# An antibody Fv against a BON domain-containing protein

The surface covered by this antibody Fv, on a BON domain-containing protein from a Planctomycetales bacterium, was made of short helical stretches and loops that mixed hydrophobic, polar and basic side chains. All structures and binding outcomes here were computed, and none was checked by experiment.

Target sequence: MSRMPAVTARPNVDRPHAPYHDSPTTNGTVERIAEQAEKNLRDSPYLVLRNVLCDFDGHVLTLRGRLPSFHMKQVAQTIVGNLEAVQRVDNRIEVHSCH

Starting Fv: VH: EVQLVESGGGLVQPGGSLRLSCAASGFTISNDDMHWVRQAPGKGLEWVAAIATRSGATYYADSVKGRFTISADTSKNTAYLQMNSLRAEDTAVYYCSRNSGYGDDDVWGQGTLVTVSS VL: DIQMTQSPSSLSASVGDRVTITCRASQDIYDMLAWYQQKPGKAPKLLIYSADTLQSGVPSRFSGSRSGTDFTLTISSLQPEDFATYYCQQFLMNPSTFGQGTKVEIK

Structure prediction before any mutation:
Amino acid sequence: MSRMPAVTARPNVDRPHAPYHDSPTTNGTVERIAEQAEKNLRDSPYLVLRNVLCDFDGHVLTLRGRLPSFHMKQVAQTIVGNLEAVQRVDNRIEVHSCH
Amino acid sequence: EVQLVESGGGLVQPGGSLRLSCAASGFTISNDDMHWVRQAPGKGLEWVAAIATRSGATYYADSVKGRFTISADTSKNTAYLQMNSLRAEDTAVYYCSRNSGYGDDDVWGQGTLVTVSS
Amino acid sequence: DIQMTQSPSSLSASVGDRVTITCRASQDIYDMLAWYQQKPGKAPKLLIYSADTLQSGVPSRFSGSRSGTDFTLTISSLQPEDFATYYCQQFLMNPSTFGQGTKVEIK
């Protein structure tokens, strides 16, 4: 199994309570941000990023998946980190370094 | 047993259309990416298209962009390649393959021949 | 597009020889390279993925290595069943691309 340093220190989570009511404004915005992040990854020139998954809680965007190198993990983070509503990125992508 | 079987190849005139199927068994395509790769007679391998079945995202070689459409029907466990506006240079054996998402095609079908000729 | 330049285009070797095939990427592709073997009339078969990792069921005489953008497939002791054409493929960038192939002939 590959070994790679984990994404740096887990950031402090400052997120609102999940909206209990299926509020169109809050839920729609959160889902749109996660969907846009995934779209940005799929639209990149890097085929390897096409299956990275994104979850957004209103403040922190979490990345999940498997990539072949730490560099590609950082590229994924850069691509999604430019979204205005994203305060922090929690990069949980696993790196497969079996060469 | 993990298997891919292509079908739908045949003889077609230039400008015509053809739909290839790639039926999977022994695994569920919903979590894998599917690729089409072709090989003209006596020539090397050419990647044609890919679909990430989880998201539906599709990718194409420049030589087929706008003419070919890759798709998947997870309820039938089958990937497809719709080929329109066919040209003589599209003549090839077409393979489908399962891709792990890391860029390796570990399961291949036996291929289906497409001949584009007057 | 990333060009994959394979060399040689063909080679002849004797049973027992060490055979080396190279593939060079036109830009950095990290480990995103696979090697395939194809025999006449058959589909390609995956040999090596992630540049140097042997696929299950592939004989240990096959190995892969990487130095920068140069990738090498080595057959340590060529066997009669190894005559085939070998291809590399990069998966880092769209479009994915193959090398042009190397035909290995057994004397």
């Amino acid at each position: 199994m590959s070994r790679m340093p984990a994404v740096t220190a887990r950031p402090n989570v400052d997120r609102p309570h999940a909206p209990y009511h299926d509020s169109p404004t809050t839920n729609g915005t959160v889902e749109r941000i996660a969907e846009q992040a995934e779209k940005n990854l799929r639209d990149s020139p890097y085929l390897v990023l096409r299956n990275v998954l994104c979850d957004f809680d209103g403040h922190v965007l979490t990345l999940r998946g498997r990539l072949p190198s730490f560099h590609m993990k950082q590229v994924a983070q850069t691509i999604v980190g430019n979204l205005e509503a994203v305060q922090r990125v929690d990069n949980r992508i696993e790196v497969h370094s079996c060469h | 047993e993990v298997q891919l079987v292509e079908s739908g190849g045949g003889l077609v005139q230039p400008g015509g259309s053809l739909r290839l199927s790639c039926a999977a068994s022994g695994f569920t395509i919903s979590n894998d990416d599917m690729h089409w790769v072709r090989q003209a007679p006596g020539k090397g391998l050419e990647w044609v298209a890919a679909i990430a079945t989880r998201s539906g995202a599709t990718y194409y070689a420049d030589s087929v962009k706008g003419r070919f459409t890759i798709s998947a029907d997870t309820s039938k466990n089958t990937a497809y390649l719709q080929m329109n506006s066919l040209r003589a240079e599209d003549t090839a054996v077409y393979y489908c393959s399962r891709n792990s998402g890391y860029g390796d095609d570990d399961v291949w079908g036996q291929g289906t021949l497409v001949t584009v000729s007057s | 597009d990333i060009q994959m330049t394979q060399s040689p285009s063909s080679l002849s070797a004797s049973v027992g020889d060490r055979v080396t095939i190279t593939c060079r990427a036109s830009q950095d592709i990290y480990d995103m390279l696979a090697w395939y073997q194809q025999k006449p009339g058959k589909a390609p078969k995956l040999l090596i993925y992630s540049a140097d990792t042997l696929q299950s069921g592939v004989p240990s005489r096959f190995s892969g290595s990487r130095s920068g953008t140069d990738f090498t497939l080595t057959i340590s002791s060529l066997q009669p069943e190894d005559f085939a054409t070998y291809y590399c493929q990069q998966f880092l960038m769209n479009p994915s691309t193959f090398g042009q192939g190397t035909k290995v002939e057994i004397k």

Numbering is sequential along each chain, without an antibody scheme. Binder residues carry the prefix VH or VL, and all others belong to the target.

At the start, VL CDR3 lay along the target's Pro45, Tyr46 and Leu47, while VH loops met Arg42, Arg50 and Asn51. VL CDR1 covered Val48, Pro68, His71 and Met72, and VH CDR3 and VL CDR2 reached the C-terminal tail. Each variant added one mutation to the best design so far.

## The CDR3 loops and the rim near Pro68

The first variant was VL Asn94Leu. The asparagine, in CDR3, rested against Leu47 and shared a backbone hydrogen bond with Pro45. Predicted binding was reduced, and the variant could not be placed reliably on the target. Leucine has the same backbone groups, so the asparagine side chain may have helped to shape the loop for that bond.

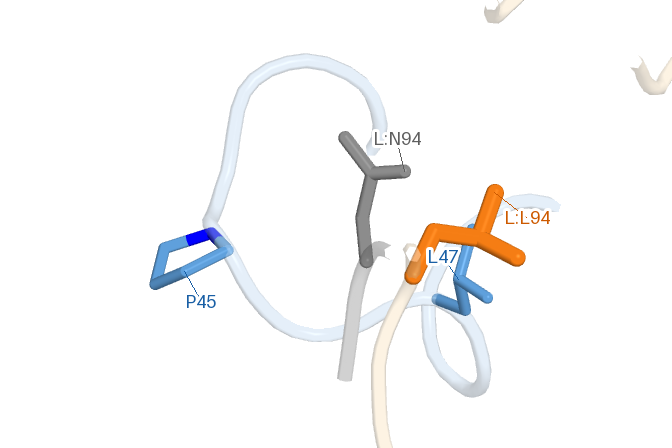
VL Asn94Leu overlaid on the earlier pose near Pro45 and Leu47, with the old side chain gray, the new one orange and target residues blue. Here and below, any dashes link polar atoms that lie close in one sampled model; the discussion ignores those that don't recur across predictions.

VH Gly101Asn added a side chain to a CDR3 position that had only grazed Val48 and Arg50. The mutation was predicted to be neutral and was not kept. In a shifted pose, the asparagine brushed Arg66, VH Arg54 gained a salt bridge with Glu38, and VH Tyr102 came away from His96. The gain and loss may have offset each other.

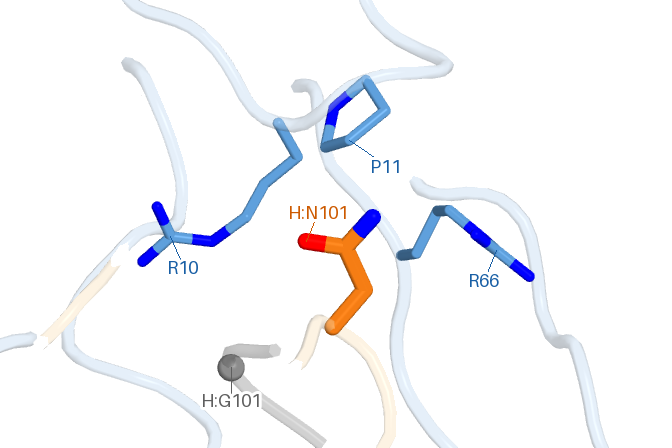
VH Gly101Asn near Arg10, Pro11 and Arg66, with the old binder overlaid on the new pose.

VL Leu92Ala shortened a CDR3 residue that nestled against Tyr46 and Met72 while its backbone bonded to that of Leu47. Predicted affinity decreased sharply, and no dependable binding geometry emerged. A single methyl group probably could not fill the hydrophobic space between the aromatic ring and the methionine.

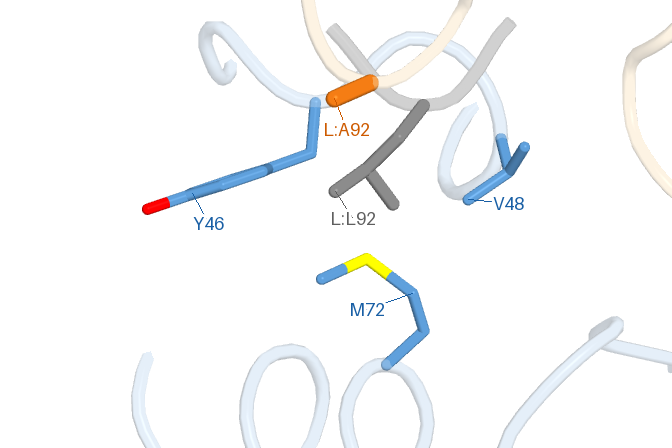
VL Leu92Ala beside Tyr46, Val48 and Met72.

VH Gly101Arg put a long, positive side chain at the glycine that skimmed Val48 and Arg50. This was predicted to destabilize the complex. The arginine lay against Asn51, but the pose moved, separating VH Ala57 from Arg42 and breaking the hydrogen bond from VH Asn99 to Arg50. Since asparagine had been tolerated, arginine's greater length or its charge near a basic surface was the likelier problem.

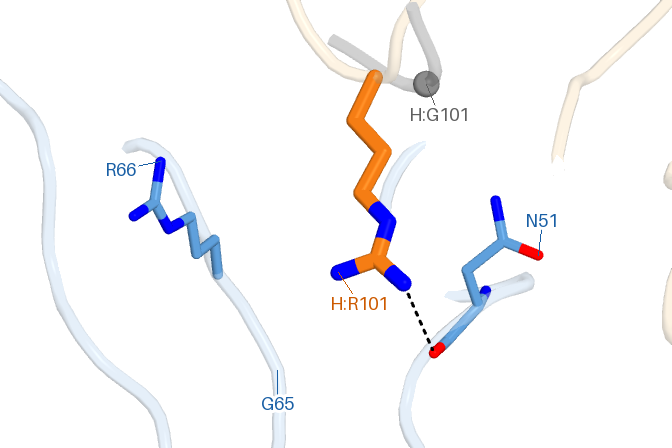
VH Gly101Arg near Asn51, Gly65 and Arg66, with the old binder overlaid on the new pose.

In VL CDR1, Asp31Thr removed a negative charge from a residue in marginal contact with Pro68 and His99. Predicted binding was essentially unchanged, so the aspartate stayed. Threonine still just reached Pro68, and VH Tyr102 lost its packing with His96. Neither the aspartate nor that packing appeared indispensable.

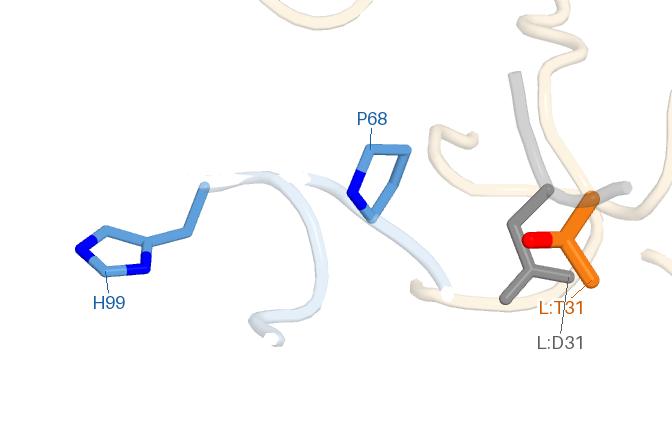
VL Asp31Thr beside Pro68 and His99.

VH Tyr102Ile replaced a CDR3 tyrosine that leaned on Arg66 and His96 and hydrogen-bonded to Arg66. The mutation was predicted to be deleterious. The Fv settled differently, with isoleucine against Thr8 and Ala9, and the bond between VH Asn99 and Arg50 was again lost. A flat ring with a hydroxyl probably suited the arginine and histidine neighbours better than a branched hydrocarbon did.

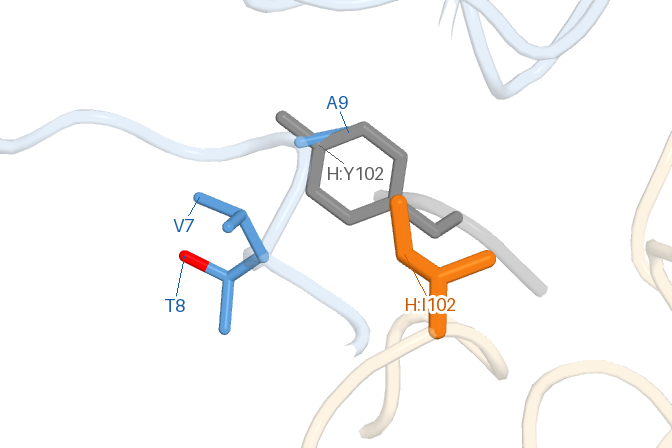
VH Tyr102Ile near Val7, Thr8 and Ala9, with the old binder overlaid on the new pose.

VL Leu92Arg exchanged the leucine lying against Tyr46 and Met72 for a longer, charged residue. It was predicted to destabilize the complex severely, and the bound arrangement became uncertain. Burying a charge between those side chains would probably be costly. Together with the alanine variant, this suggested a need for both bulk and nonpolar character.

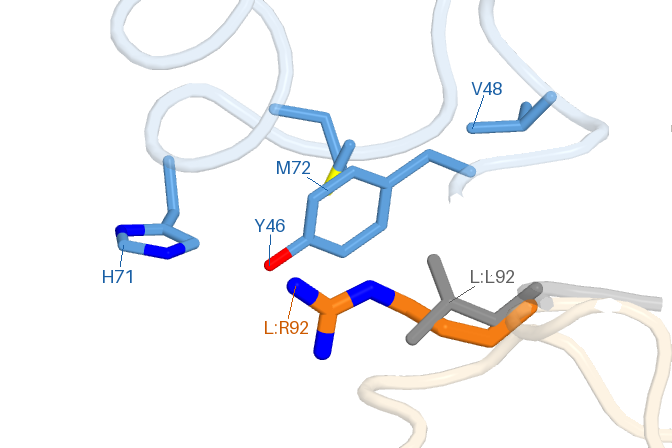
VL Leu92Arg overlaid on the earlier pose near Tyr46, Val48, His71 and Met72.

Farther along the loop, VL Ser96Arg enlarged a residue that scarcely reached Leu47. Predicted binding was greatly reduced, with no trustworthy model of the complex. Arginine may have been crowded there, or repelled by the nearby Arg50. Having little contact with the target does not guarantee that a position has room to spare.

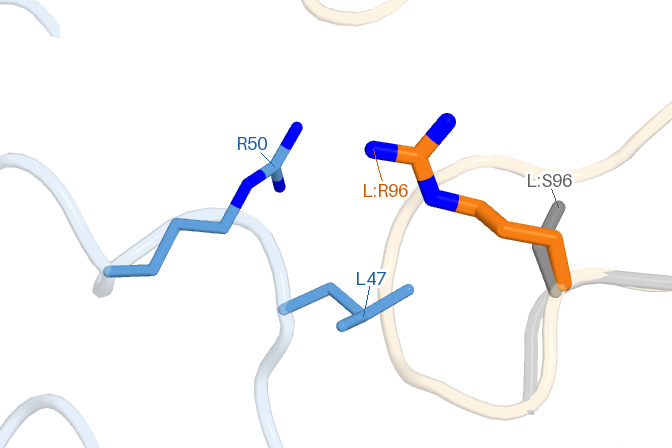
VL Ser96Arg overlaid on the earlier pose near Leu47 and Arg50.

## The CDR1 and CDR2 loops around Arg42, Arg50 and His71

The starting Fv was still the best design so far when VH Ser55Thr added a methyl group to a CDR2 serine at the fringe of Arg42. Predicted affinity stayed about level, and the mutation was not retained. Threonine lightly touched Arg42 and Arg50, while VH Asp104 gained a salt bridge with Arg3. That bridge involved a probably flexible terminal segment, which may explain why it brought no clear benefit.

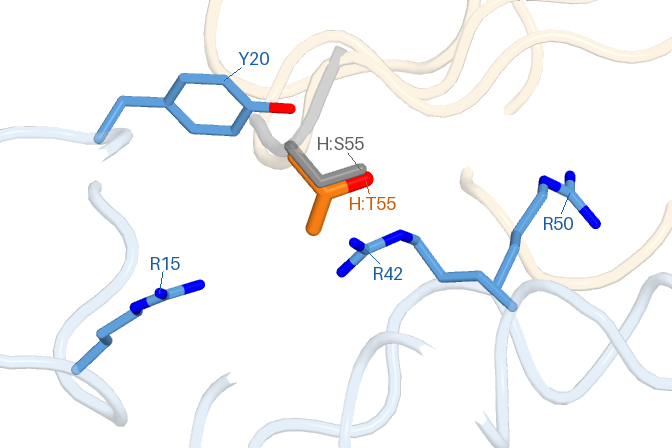
VH Ser55Thr near Arg15, Tyr20, Arg42 and Arg50, with the old binder overlaid on the new pose.

VH Ser55Pro changed the same serine, with its glancing contact to Arg42. Predicted affinity decreased, and the Fv's position was left in doubt. Proline restricts the backbone and lacks an amide hydrogen, so it may have distorted the CDR2 turn in a way that threonine did not.

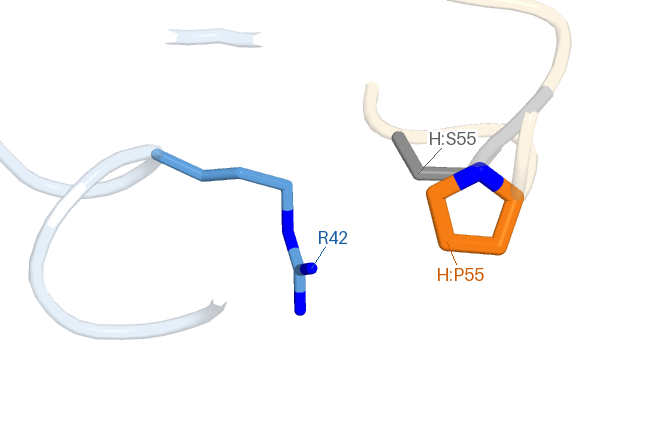
VH Ser55Pro overlaid on the earlier pose near Arg42.

VL Tyr30Arg replaced a CDR1 ring that covered His71 and Met72 and formed a hydrogen bond with His71. The change was predicted to be strongly deleterious, and new contacts could not be assigned with confidence. Arginine can donate hydrogen bonds too, but it probably could not reproduce the fit of an aromatic face against histidine and methionine.

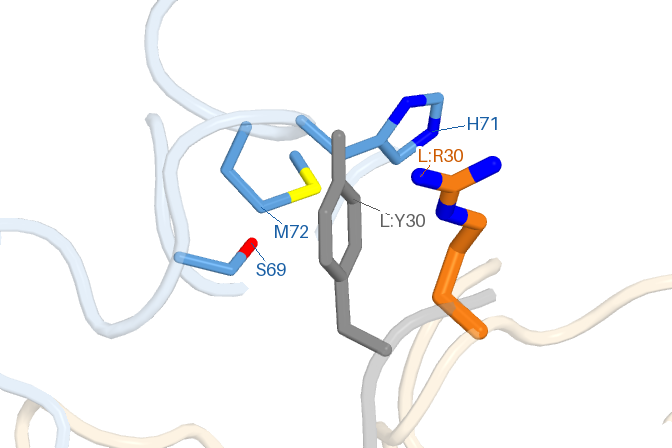
VL Tyr30Arg beside Ser69, His71 and Met72.

In VH CDR1, Asp33Pro replaced an aspartate that made a salt bridge with Arg50 and a hydrogen bond with Asn51. A large decrease in predicted affinity followed, without a credible bound structure. Proline's side chain can make neither interaction, and it might also have strained the backbone. This variant could not separate the two effects.

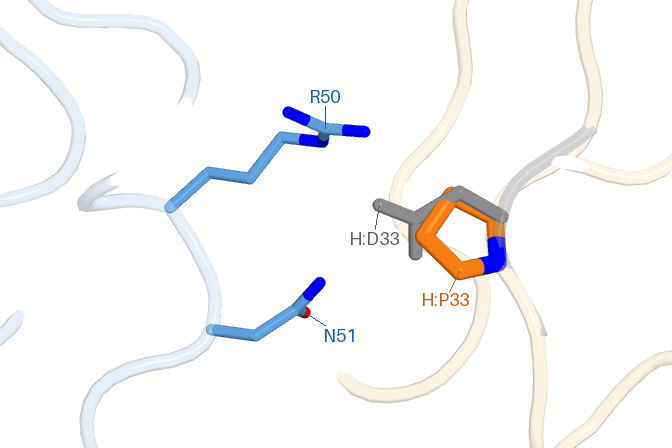
VH Asp33Pro overlaid on the earlier pose near Arg50 and Asn51.

VH Tyr59Ile altered a CDR2 tyrosine that lay across Leu47 and Arg50 and hydrogen-bonded to the backbone of Arg42. Predicted binding was much reduced, and the modelling did not settle on a reliable placement. Isoleucine is hydrophobic but lacks tyrosine's reach, ring and hydroxyl, some combination of which was probably needed here.

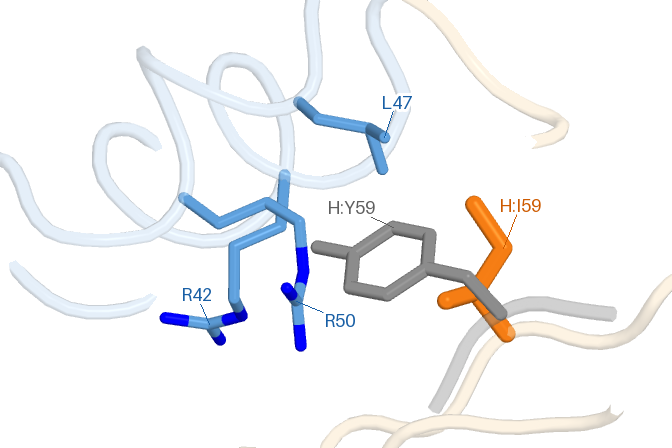
VH Tyr59Ile beside Arg42, Leu47 and Arg50.

VL Met32Glu introduced an acid where a CDR1 methionine sat against Val48 and Pro68. It was predicted to be neutral, and methionine was retained. Glutamate kept both contacts in a shifted pose, although VH Tyr102 parted from His96. Its methylene groups may have supplied enough nonpolar surface while the carboxylate stayed exposed to water.

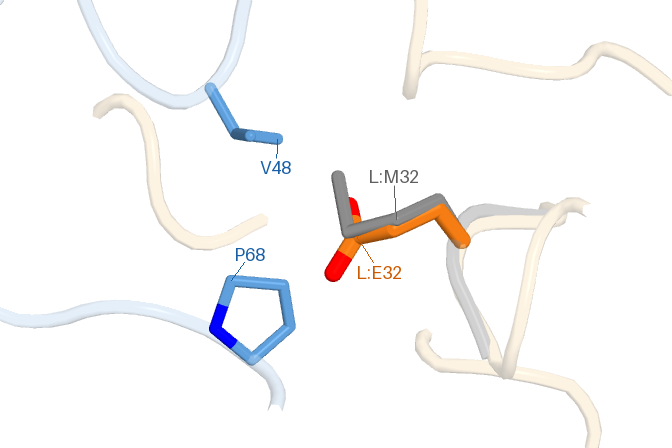
VL Met32Glu near Val48 and Pro68, with the old binder overlaid on the new pose.

VH Ser55Trp placed a large aromatic group at the serine that just reached Arg42. Predicted binding was about the same, and the variant was set aside. Tryptophan pressed against Arg42 and Leu53 and hydrogen-bonded to Asn51, while VL Tyr49 gained contact with Ser2. The position seemed roomy, but the contacts did not explain why these additions brought no gain.

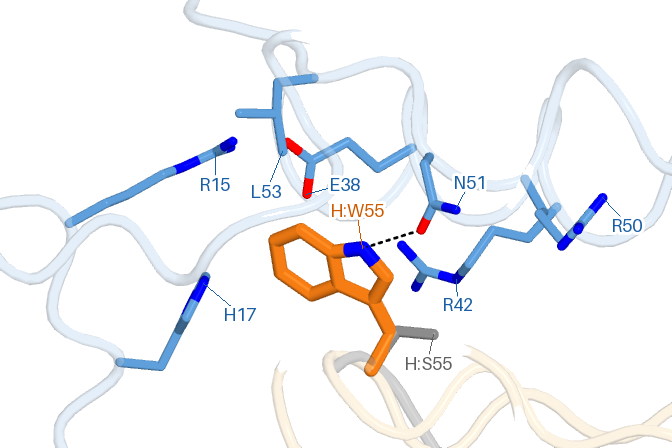
VH Ser55Trp near Arg42, Arg50, Asn51 and Leu53, with the old binder overlaid on the new pose.

## The VL surface facing Pro68 and Leu47

VL Asp31Arg reversed the charge of the aspartate bordering Pro68 and His99. This was predicted to destabilize the complex greatly, and no convincing pose was found. Removing the charge with threonine had been neutral, so the likely cause was arginine's bulk or its positive charge facing an arginine-rich target.

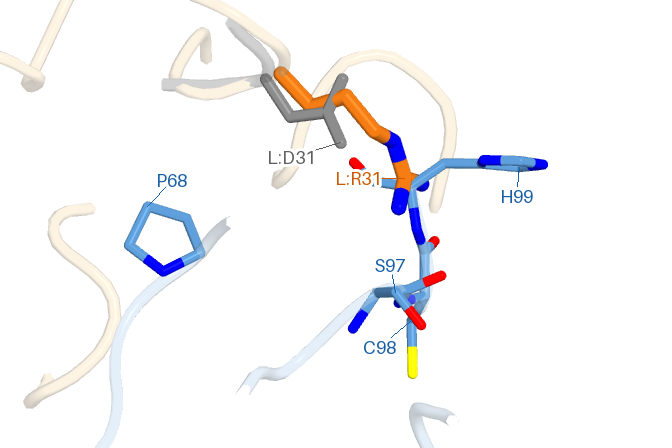
VL Asp31Arg overlaid on the earlier pose near Pro68, Ser97, Cys98 and His99.

VL Asp31Glu lengthened that same aspartate, with its faint contacts to Pro68 and His99, by one methylene. Predicted binding was improved, and this variant became the best design so far. Glutamate merely brushed Pro68, so direct contacts did not account for the gain. The longer side chain may have positioned its negative charge more favorably, which would fit the results for threonine and arginine.

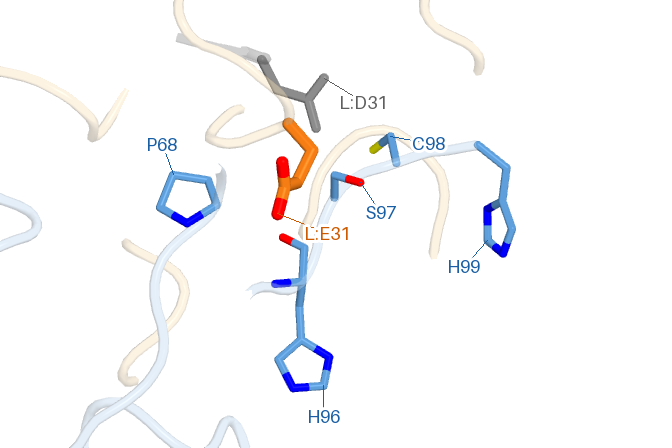
VL Asp31Glu beside Pro68 and the tail from His96 to His99.

With VL Glu31 carried forward, VL Phe91Val reduced the size of a CDR3 residue that made only slight contact with Leu47 and Val48. Predicted affinity increased greatly, and the mutation was kept. Valine itself only grazed Leu47, and the new contacts appeared in VH. VH His35 hydrogen-bonded to Arg50, VH Arg54 settled against Asn51, and VH Gly101 formed a backbone hydrogen bond with Met4, while VH Tyr59 lost its packing with Leu47. Removing a bulky ring near the junction of VH and VL may have let the loops seat more closely on the target.

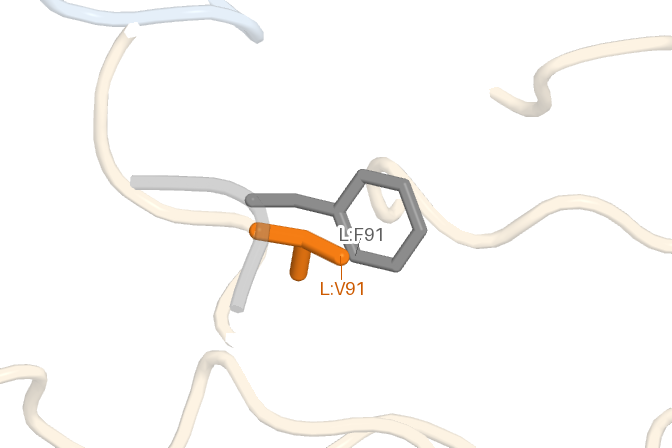
VL Phe91Val, with the old binder overlaid on the new pose and no target residue near enough to draw.

## The whole interface

The best design overall carried VL Asp31Glu and VL Phe91Val. Its interface was modelled with confidence, and its predicted binding was greatly improved over the start.

Final Fv: VH: EVQLVESGGGLVQPGGSLRLSCAASGFTISNDDMHWVRQAPGKGLEWVAAIATRSGATYYADSVKGRFTISADTSKNTAYLQMNSLRAEDTAVYYCSRNSGYGDDDVWGQGTLVTVSS VL: DIQMTQSPSSLSASVGDRVTITCRASQDIYEMLAWYQQKPGKAPKLLIYSADTLQSGVPSRFSGSRSGTDFTLTISSLQPEDFATYYCQQVLMNPSTFGQGTKVEIK

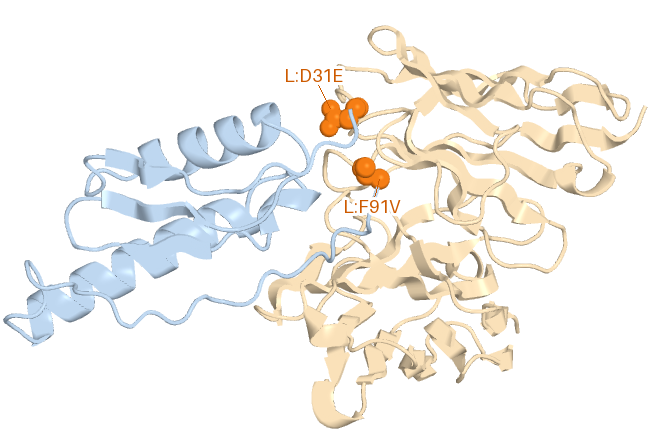
The final complex, with the target pale blue, the binder pale orange and the side chains from VL Asp31Glu and VL Phe91Val as orange spheres.

The predictions favored a binder that surrounded Arg50 with acidic, polar and aromatic groups. VH Asp33 supplied the salt bridge, VH His35 and VH Asn99 the hydrogen bonds, and VH Tyr59 a ring that also reached Arg42. On the neighbouring patch, they favored a sizeable nonpolar residue, VL Leu92, against Tyr46 and Met72, and an aromatic one, VL Tyr30, against His71. VL Leu92 and VL Asn94 also held the target's backbone at Leu47 and Pro45.

Tyrosine was preferred to isoleucine at VH 102, where it finally touched both ends of the target chain. VH Asp32 and VH Asp106 paired with Arg3 in the final model, though no variant tested them. Among the lightly contacting positions, the predictions favored glutamate at VL 31 and the compact valine at VL 91, while VH 55 and VL 32 tolerated quite different side chains without benefit.

The predictions argued against arginine at VL 30, 31, 92 and 96 and at VH 101, against proline at VH 33 and 55, and against trimming VL Leu92 or replacing VL Asn94 with leucine. For this target, they pointed toward preserving the central acidic, aromatic and hydrophobic contacts while adjusting the size and reach of the residues beside them.